Student: The target is an outer membrane protein from Microbulbifer: MKSTSLLAAALALVLGAGQAFADYEKGSIILRMGAGLVDPDDDSNWLRLDGTQLPDTRLYVDDGESATITGTWLFADHWGLGLLAAFPFNHDLKVSGLPDPAGGTPLGRINLGDTDQLPPTLTVQWFPVCVESWVQPYVGLGINYTTFMDENISRTANDYFMMVLGAQAGAHLKLDDSWGLAGELGIDIALGRESRWLVNAAVWYLDLDTEARIRFPTNFGRTVIKTDIDFDPWVYSVGIGYRF

The starting binder is a nanobody, numbered sequentially along its chain: EVQLVESGGGLVQPGGSLRLSCAASRFTISTYLLYWVRQAPGKGLEWVSMIISIIDRKKYPDSVKGRFTISRDNAKNTLYLQMNSLRPEDTAVYYCAAQVVTVDDDGEWTPKDYRGQGTLVTVSS

Predicted structure:
């Protein structure tokens, strides 16, 4: 999906605006669409193989990009209820520190697989400036729920599990759902003093922790590899919105 | 080329103990998945212990858990199976086995399993 097509569509919508004053007052609804980036500040503990720690191992989470749909319902002047929704973000996963079967130093980062995630986030937002302002900064505090789906293990990782750990079939990856606190900072800028169209930029910080589990069968019973990982991502979004 | 030679089998009374040894040549046991399997008369192969040497991870099936212990001596390049509280149903030919990672002609890692010729353990009064 090309980001230029999204931008062109957003610009076309802006050209249609021209409404009279429409303030950020009680009852107003703002809907926004944009491009989002989830940038994890990831950290994990050592991987545990059937409860046995593998020293100096670590799981890594790469950035993910997707389209965002956000909204604000002003339930009072200066106060709104915000929702962050999105199409799934895909994150590549890597692991380091696994023992090298040829001996010597542990392996560096190898591709473990990937996952999709959805981080719906609900915030209470405060709009400190005058309700009629064409520039509306806001801060929010709320909760995040993150669910993971379409977890996959790479061929490289499955080959390692087969050759070194005795896997007899492909491994299955599962990440637990997460509930956590969320902070939000954003700004809406109207595209003209009388326009209902706006541009938006926002950032969230999410308290997002999960446990990754990798399971595979062996001739000696099923093996489970676990690690606890803090995603704790910064989520960025830029886009175009409309105030109703 | 990779060779595994078992020894230490014999006749033992029920409740007795026996220690099997597996001498490895032409590879280093510290970097491989090693295991013991047994074959009772008229039966198929049954694993009885395994060790992932590189991380020192050991597993046992319930039939022998608590009675058998796998170990290794890297200096002697030898794998051991200590069998305690032996029962008549433990009578079998015991094989030492290894999954060894080799580099094929294309430079890719290829696992290959090797198994020794076995040592007979008889548990009988």
């Amino acid at each position: 999906m090309k980001s230029t097509s999204l931008l062109a569509a957003a610009l076309a919508l802006v050209l249609g605006a021209g409404q009279a004053f429409a303030d950020y007052e009680k009852g107003s609804i703002i809907l926004r669409m944009g491009a989002g980036l989830v940038d994890p500040d990831d950290d994990s503990n050592w991987l545990r193989l059937d409860g046995t720690q593998l020293p100096d191992t670590r799981l890594y989470v790469d950035d993910g990009e997707s389209a965002t749909i956000t909204g604000t319902w002003l339930f009072a002047d200066h106060w709104g209820l915000g929702l962050l929704a999105a199409f799934p973000f895909n994150h590549d996963l890597k692991v380091s520190g696994l023992p090298d079967p040829a001996g010597g130093t542990p392996l560096g980062r190898i591709n473990l697989g990937d996952t999709d995630q959805l981080p719906p986030t609900l915030t209470v937002q405060w709009f400190p400036v005058c309700v009629e302002s064409w520039v509306q900064p806001y801060v929010g505090l709320g909760i995040n729920y993150t669910t993971f789906m379409d977890e996959n293990i790479s061929r490289t990782a499955n080959d390692y599990f087969m050759m070194v750990l005795g896997a007899q079939a492909g491994a299955h990856l599962k990440l637990d759902d997460s509930w956590g606190l969320a902070g939000e900072l954003g700004i809406d800028i109207a595209l003209g003093r009388e326009s209902r169209w706006l541009v938006n930029a926002a950032v969230w910080y999410l308290d997002l922790d999960t446990e990754a589990r990798i399971r595979f069968p062996t001739n000696f019973g099923r093996t489970v590899i676990k690690t606890d990982i803090d995603f704790d991502p910064w989520v960025y979004s830029v886009g175009i919105g409309y105030r109703f | 080329e990779v060779q595994l030679v078992e020894s230490g089998g014999g006749l033992v009374q029920p409740g007795g103990s026996l220690r099997l040894s597996c001498a490895a040549s032409r590879f280093t046991i510290s970097t491989y998945l090693l295991y013991w399997v047994r074959q009772a008369p008229g039966k198929g192969l049954e694993w009885v212990s395994m060790i992932i040497s590189i991380i020192d991870r050991k597993k046992y099936p319930d039939s022998v858990k608590g009675r058998f212990t796998i170990s290794r001596d890297n200096a002697k390049n030898t794998l051991y199976l200590q069998m305690n509280s032996l029962r008549p149903e433990d009578t079998a030919v015991y094989y030492c086995a290894a999954q060894v990672v080799t580099v094929d002609d294309d430079g890719e890692w290829t696992p290959k399993d090797y198994r020794g010729q076995g040592t007979l353990v008889t548990v009988s009064s």

How does it sit?

Tutor: The binder's Leu33, Tyr35, Trp47 and Met50 gather around Phe220, on a target loop. In CDR2, Ile52 meets target Leu165, Ile54 and Ile55 lie against target Pro99, and Arg57 forms a salt bridge with target Asp50. In CDR3, Gln99 hydrogen-bonds to the backbone of target Met162. All structures and binding effects here are predictions, so experiments might show something different.

Student: Would a binder with serine in place of Lys59 be preferred over this baseline?

Tutor: No, the baseline is predicted to bind better. Lys59 only grazes target Asp50 and the stretch from Phe220 to Thr223, yet the mutant has no reliable pose. Lysine's reach or charge may help near that aspartate.

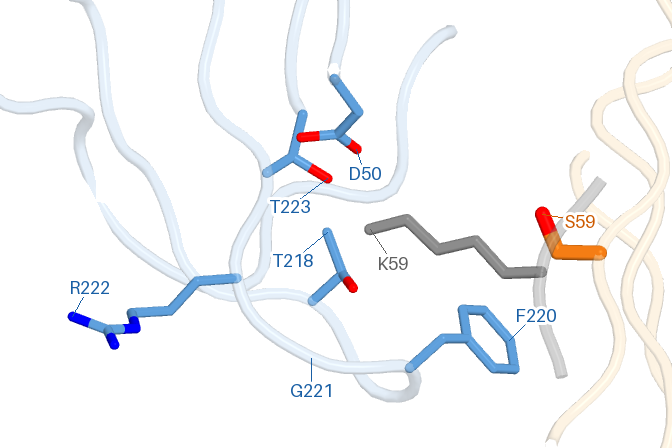
Serine (orange) in place of binder Lys59 (gray), with target residues in blue, including Asp50, Phe220 and Thr223. Dashes in these pictures mark polar contacts in a single prediction; a bond that most other predictions lack is treated as absent in the text.

Student: What does valine in place of Ile54 do to binding?

Tutor: Nothing notable; predicted binding holds steady. Isoleucine touches target Pro99 and Pro101, while the shorter valine keeps only Pro99, which apparently suffices. The baseline stays.

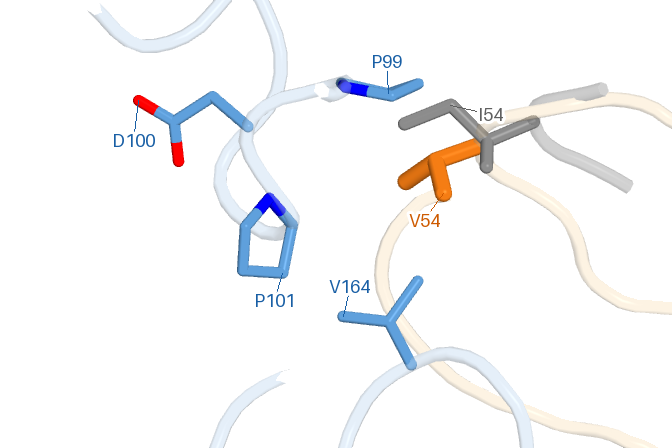
Valine in place of Ile54, with target Pro99, Pro101 and Val164.

Student: Does tyrosine in place of Met50 weaken the interaction?

Tutor: Yes, the modelled interaction weakens. Methionine rests against target Phe220, and with tyrosine the binder cannot be placed confidently. A rigid ring may fit poorly where a flexible chain sat.

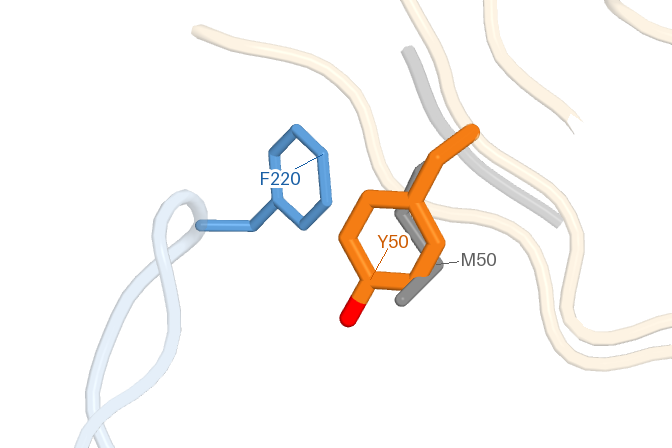
Tyrosine in place of Met50, with target Phe220.

Student: Does phenylalanine in place of Trp109, in CDR3, leave binding unchanged?

Tutor: Yes, essentially unchanged in the prediction. Tryptophan has no consistent contact here, whereas phenylalanine meets Asp159 and Met163 on a target helix. Those contacts bring no evident gain, and tryptophan stays.

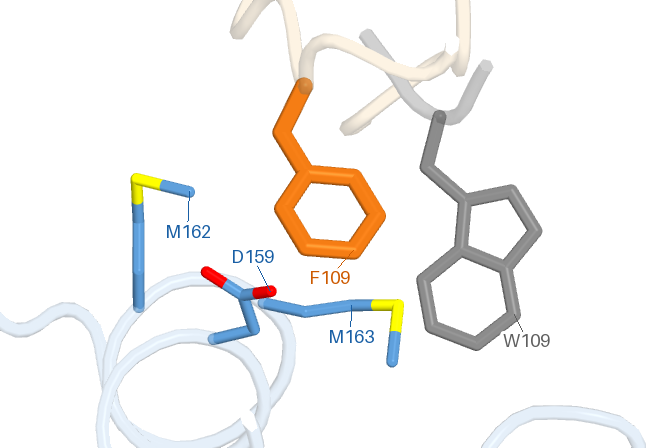
Phenylalanine in place of Trp109, with the old binder overlaid on the new pose and target Asp159, Met162 and Met163.

Student: Hypothetically, would isoleucine in place of Leu33, in CDR1, make binding worse or better?

Tutor: Better, as modelled. Isoleucine keeps leucine's contact with target Phe220 and adds target Leu165. Branching nearer the backbone may let it span both hydrophobic residues. This mutant becomes the baseline.

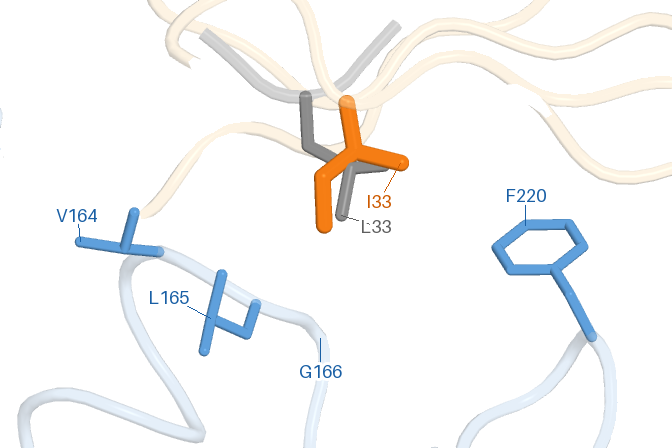
Isoleucine in place of Leu33, with target Leu165 and Phe220.

Student: Is glutamate in place of Met50 expected to increase affinity?

Tutor: No; a large decrease is expected. Methionine's packing against target Phe220 gives way to an uncertain pose, probably because burying a negative charge beside that ring is costly.

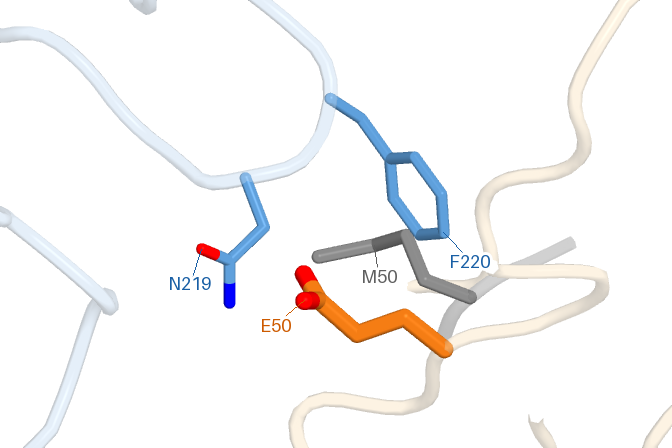
Glutamate in place of Met50, with target Asn219 and Phe220.

Student: Would phenylalanine in place of Met50 be preferred over the baseline?

Tutor: No, the baseline is predicted to bind far better. Again no dependable pose emerges. Being hydrophobic seems insufficient beside target Phe220; methionine's slim, adaptable shape probably matters too.

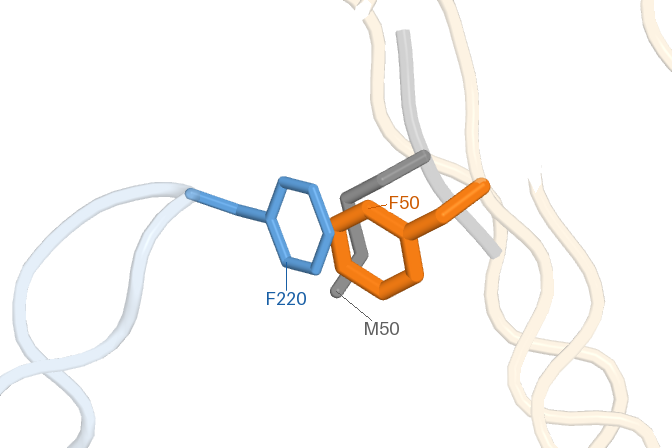
Phenylalanine in place of Met50, with target Phe220.

Student: What do valines in place of both Ile55 and Arg57 do to binding?

Tutor: They strengthen predicted binding, and both enter the baseline. Val55 touches target Leu54 and Pro99, as isoleucine did. Val57 keeps target Leu49 and trades the Asp50 salt bridge for packing against Thr52. Elsewhere, binder Lys59 stops leaning on target Phe220, and binder Pro111 leaves target Met162. Compact nonpolar side chains may suit these loops, but neither swap can be credited alone.

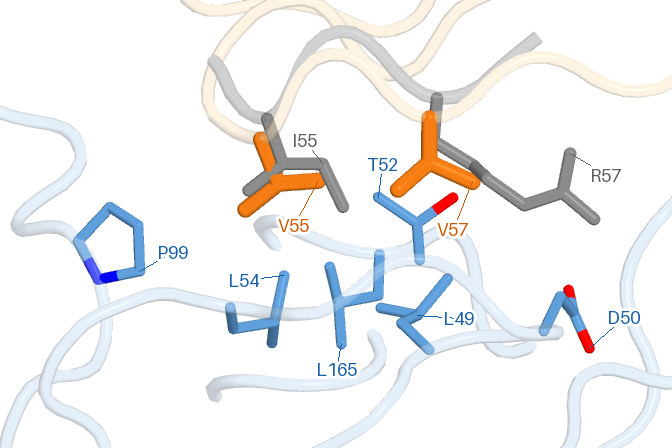
Valines in place of Ile55 and Arg57, with target Leu49, Asp50, Thr52, Leu54 and Pro99.

Student: Does asparagine in place of Tyr35, together with serine in place of Val101, weaken the interaction?

Tutor: Yes, the computed interaction weakens greatly. Asn35 still touches target Phe220, but without an aromatic ring. In CDR3, Ser101 exchanges valine's packing against target Met163 for a hydrogen bond to the Met162 backbone, while binder Ile54 gains target Val164. Lost hydrophobic surface is a plausible cause, at either position or both.

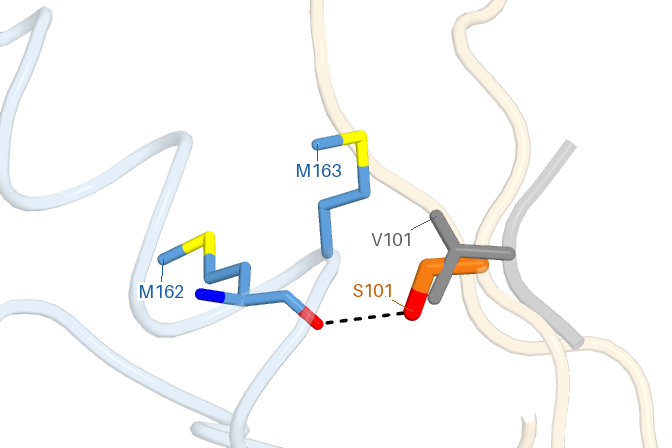
Serine in place of Val101, with target Met162 and Met163.

Student: Does asparagine in place of Ile54 leave binding unchanged?

Tutor: No, predicted binding goes down. Both residues touch target Pro99. Binder Ile33 even gains target Val164, and binder Lys59 a hydrogen bond to target Thr223, so the contacts don't explain the drop. Perhaps a polar amide suits proline's nonpolar ring poorly.

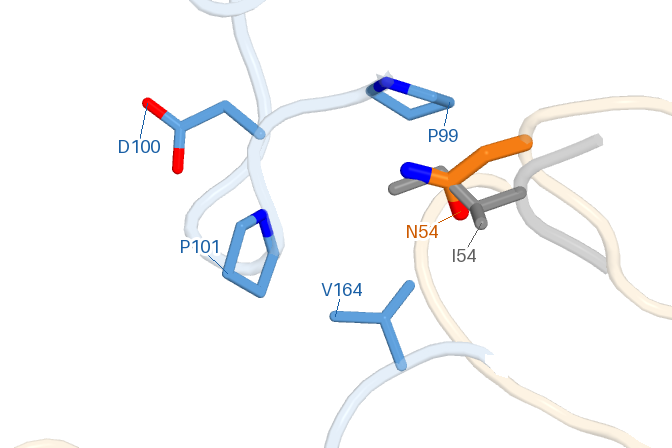
Asparagine in place of Ile54, with target Pro99, Pro101 and Val164.

Student: Would arginine in place of Tyr35 make this binder worse or better?

Tutor: Much worse, by prediction. Tyrosine lies against target Phe220, whereas the mutant finds no convincing pose. A long, charged side chain seems a poor substitute for a ring there.

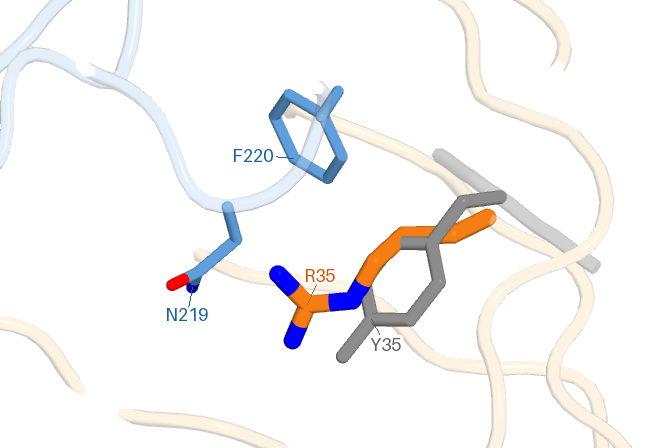
Arginine in place of Tyr35, with target Asn219 and Phe220.

Student: Is glycine in place of Val100, in CDR3, expected to increase affinity?

Tutor: Yes, an increase is expected, and glycine joins the baseline. Valine has no lasting contact, and glycine merely brushes target Met163. Elsewhere, binder Thr31 gains target Pro101, binder Ile54 gains target Val164, and binder Lys59 moves its hydrogen bond from the target's Phe220 backbone to Thr223. Binder Ile52 and Trp109 lose target Leu165 and Asp159, respectively. Glycine's small size or flexibility may let the binder settle differently.

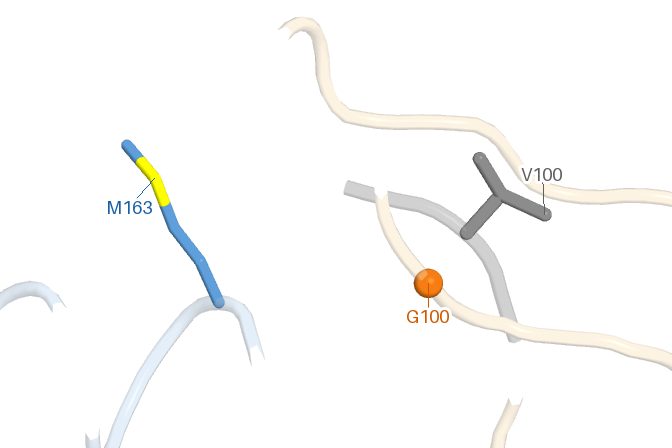
Glycine in place of Val100, with target Met163.

Student: Would phenylalanine in place of Thr31, in CDR1, be preferred over that baseline?

Tutor: No, the baseline has better computed binding. Threonine sits against target Pro101, while phenylalanine meets target Gly103 instead. The ring may be too bulky for the spot beside the proline.

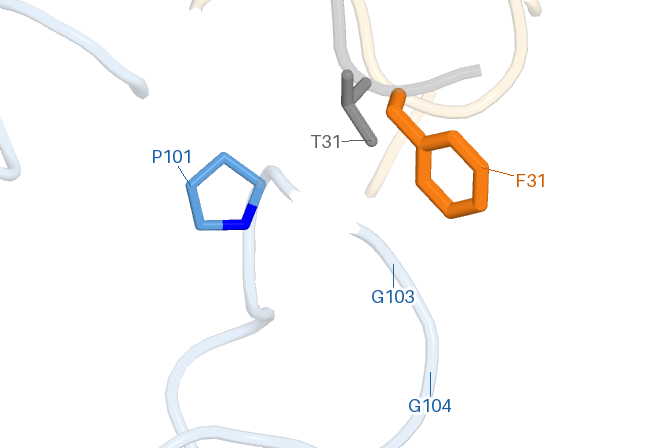
Phenylalanine in place of Thr31, with target Pro101, Gly103 and Gly104.

Student: What does threonine in place of Ile54 do to binding?

Tutor: It weakens predicted binding. Isoleucine now touches target Pro99, Pro101 and Val164. Threonine retains only Pro99, and binder Trp109 also loses Val164. Since similarly sized valine is tolerated in the starting design and asparagine fares worse later, polarity is a likely problem.

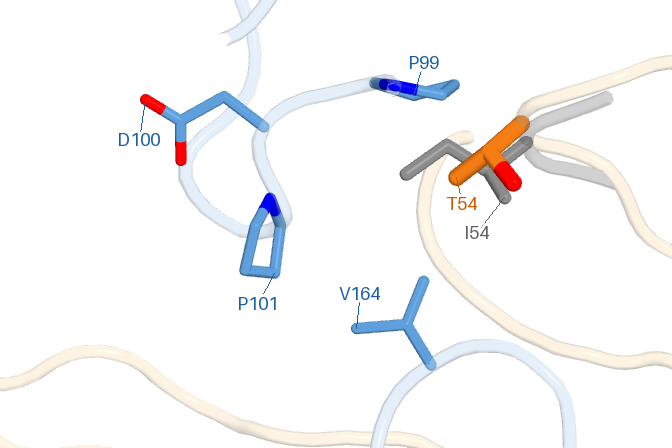
Threonine in place of Ile54, with target Pro99, Pro101 and Val164.

Student: Does leucine in place of Tyr35, with isoleucine in place of Val57, weaken the interaction?

Tutor: Yes, it is modelled as weaker. Position 35 still meets target Phe220, and position 57 still meets target Leu49 and Thr52, so the contacts offer no explanation. The missing ring or the added bulk could be responsible.

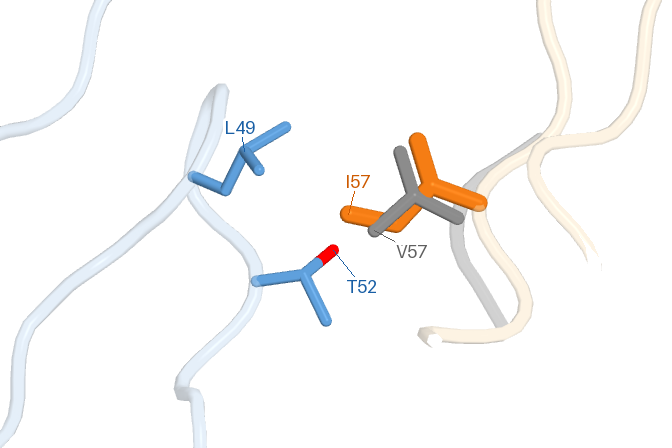
Isoleucine in place of Val57, with target Leu49 and Thr52.

Student: Does phenylalanine in place of Gly100 leave binding unchanged?

Tutor: No, computed binding falls. Glycine's light touch on target Met163 goes, and the ring finds no stable partner. Binder Thr31 and Val101 lose target Pro101, and binder Ile54 loses target Val164. Binder Ile52 regains target Leu165, and binder Lys59 its bond to the target's Phe220 backbone. This largely reverses glycine's rearrangement, suggesting that bulk here hinders packing elsewhere.

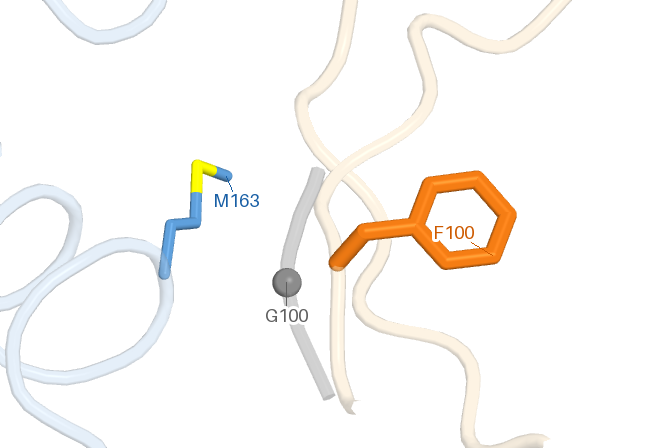
Phenylalanine in place of Gly100, with target Met163.

Student: Which design comes out best overall?

Tutor: The one carrying Ile33, Val55, Val57 and Gly100, predicted to bind far better than the start, with a confidently modelled interface: EVQLVESGGGLVQPGGSLRLSCAASRFTISTYILYWVRQAPGKGLEWVSMIISIVDVKKYPDSVKGRFTISRDNAKNTLYLQMNSLRPEDTAVYYCAAQGVTVDDDGEWTPKDYRGQGTLVTVSS

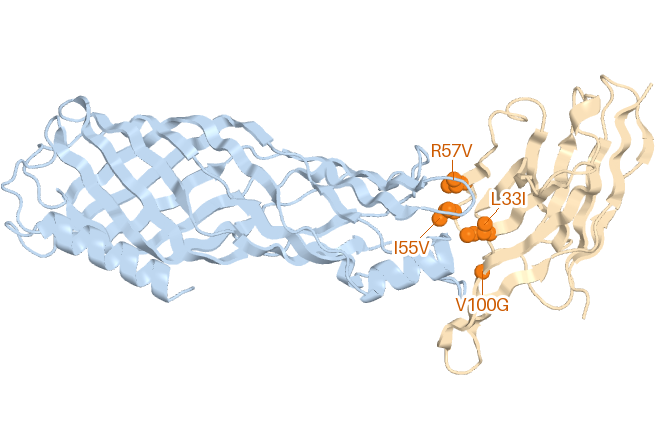
The final complex, with the target pale blue, the binder pale orange and side chains that differ from the start as orange spheres.

Student: So what does this target want from a binder?

Tutor: The predictions favor closely fitted, mostly nonpolar packing. Target Phe220 takes the binder's aromatic Tyr35 and Trp47 and flexible Met50, with branched Ile33 on target Leu165. Aliphatic side chains at binder positions 54, 55 and 57 cover the target loops around Pro99 and Leu49, while long, positive Lys59 pairs with target Asp50 and Thr223. Binder Thr31, Val101, Val103 and Trp109 surround target Pro101, with Val101 and Trp109 also reaching the target helix at Met163. Glycine at binder position 100 appears to make room for this fit.

On the binder, the predictions argue against rings at 31, 50 and 100, charged replacements at 35 and 50, polar residues at 54, and shortening Lys59 to serine.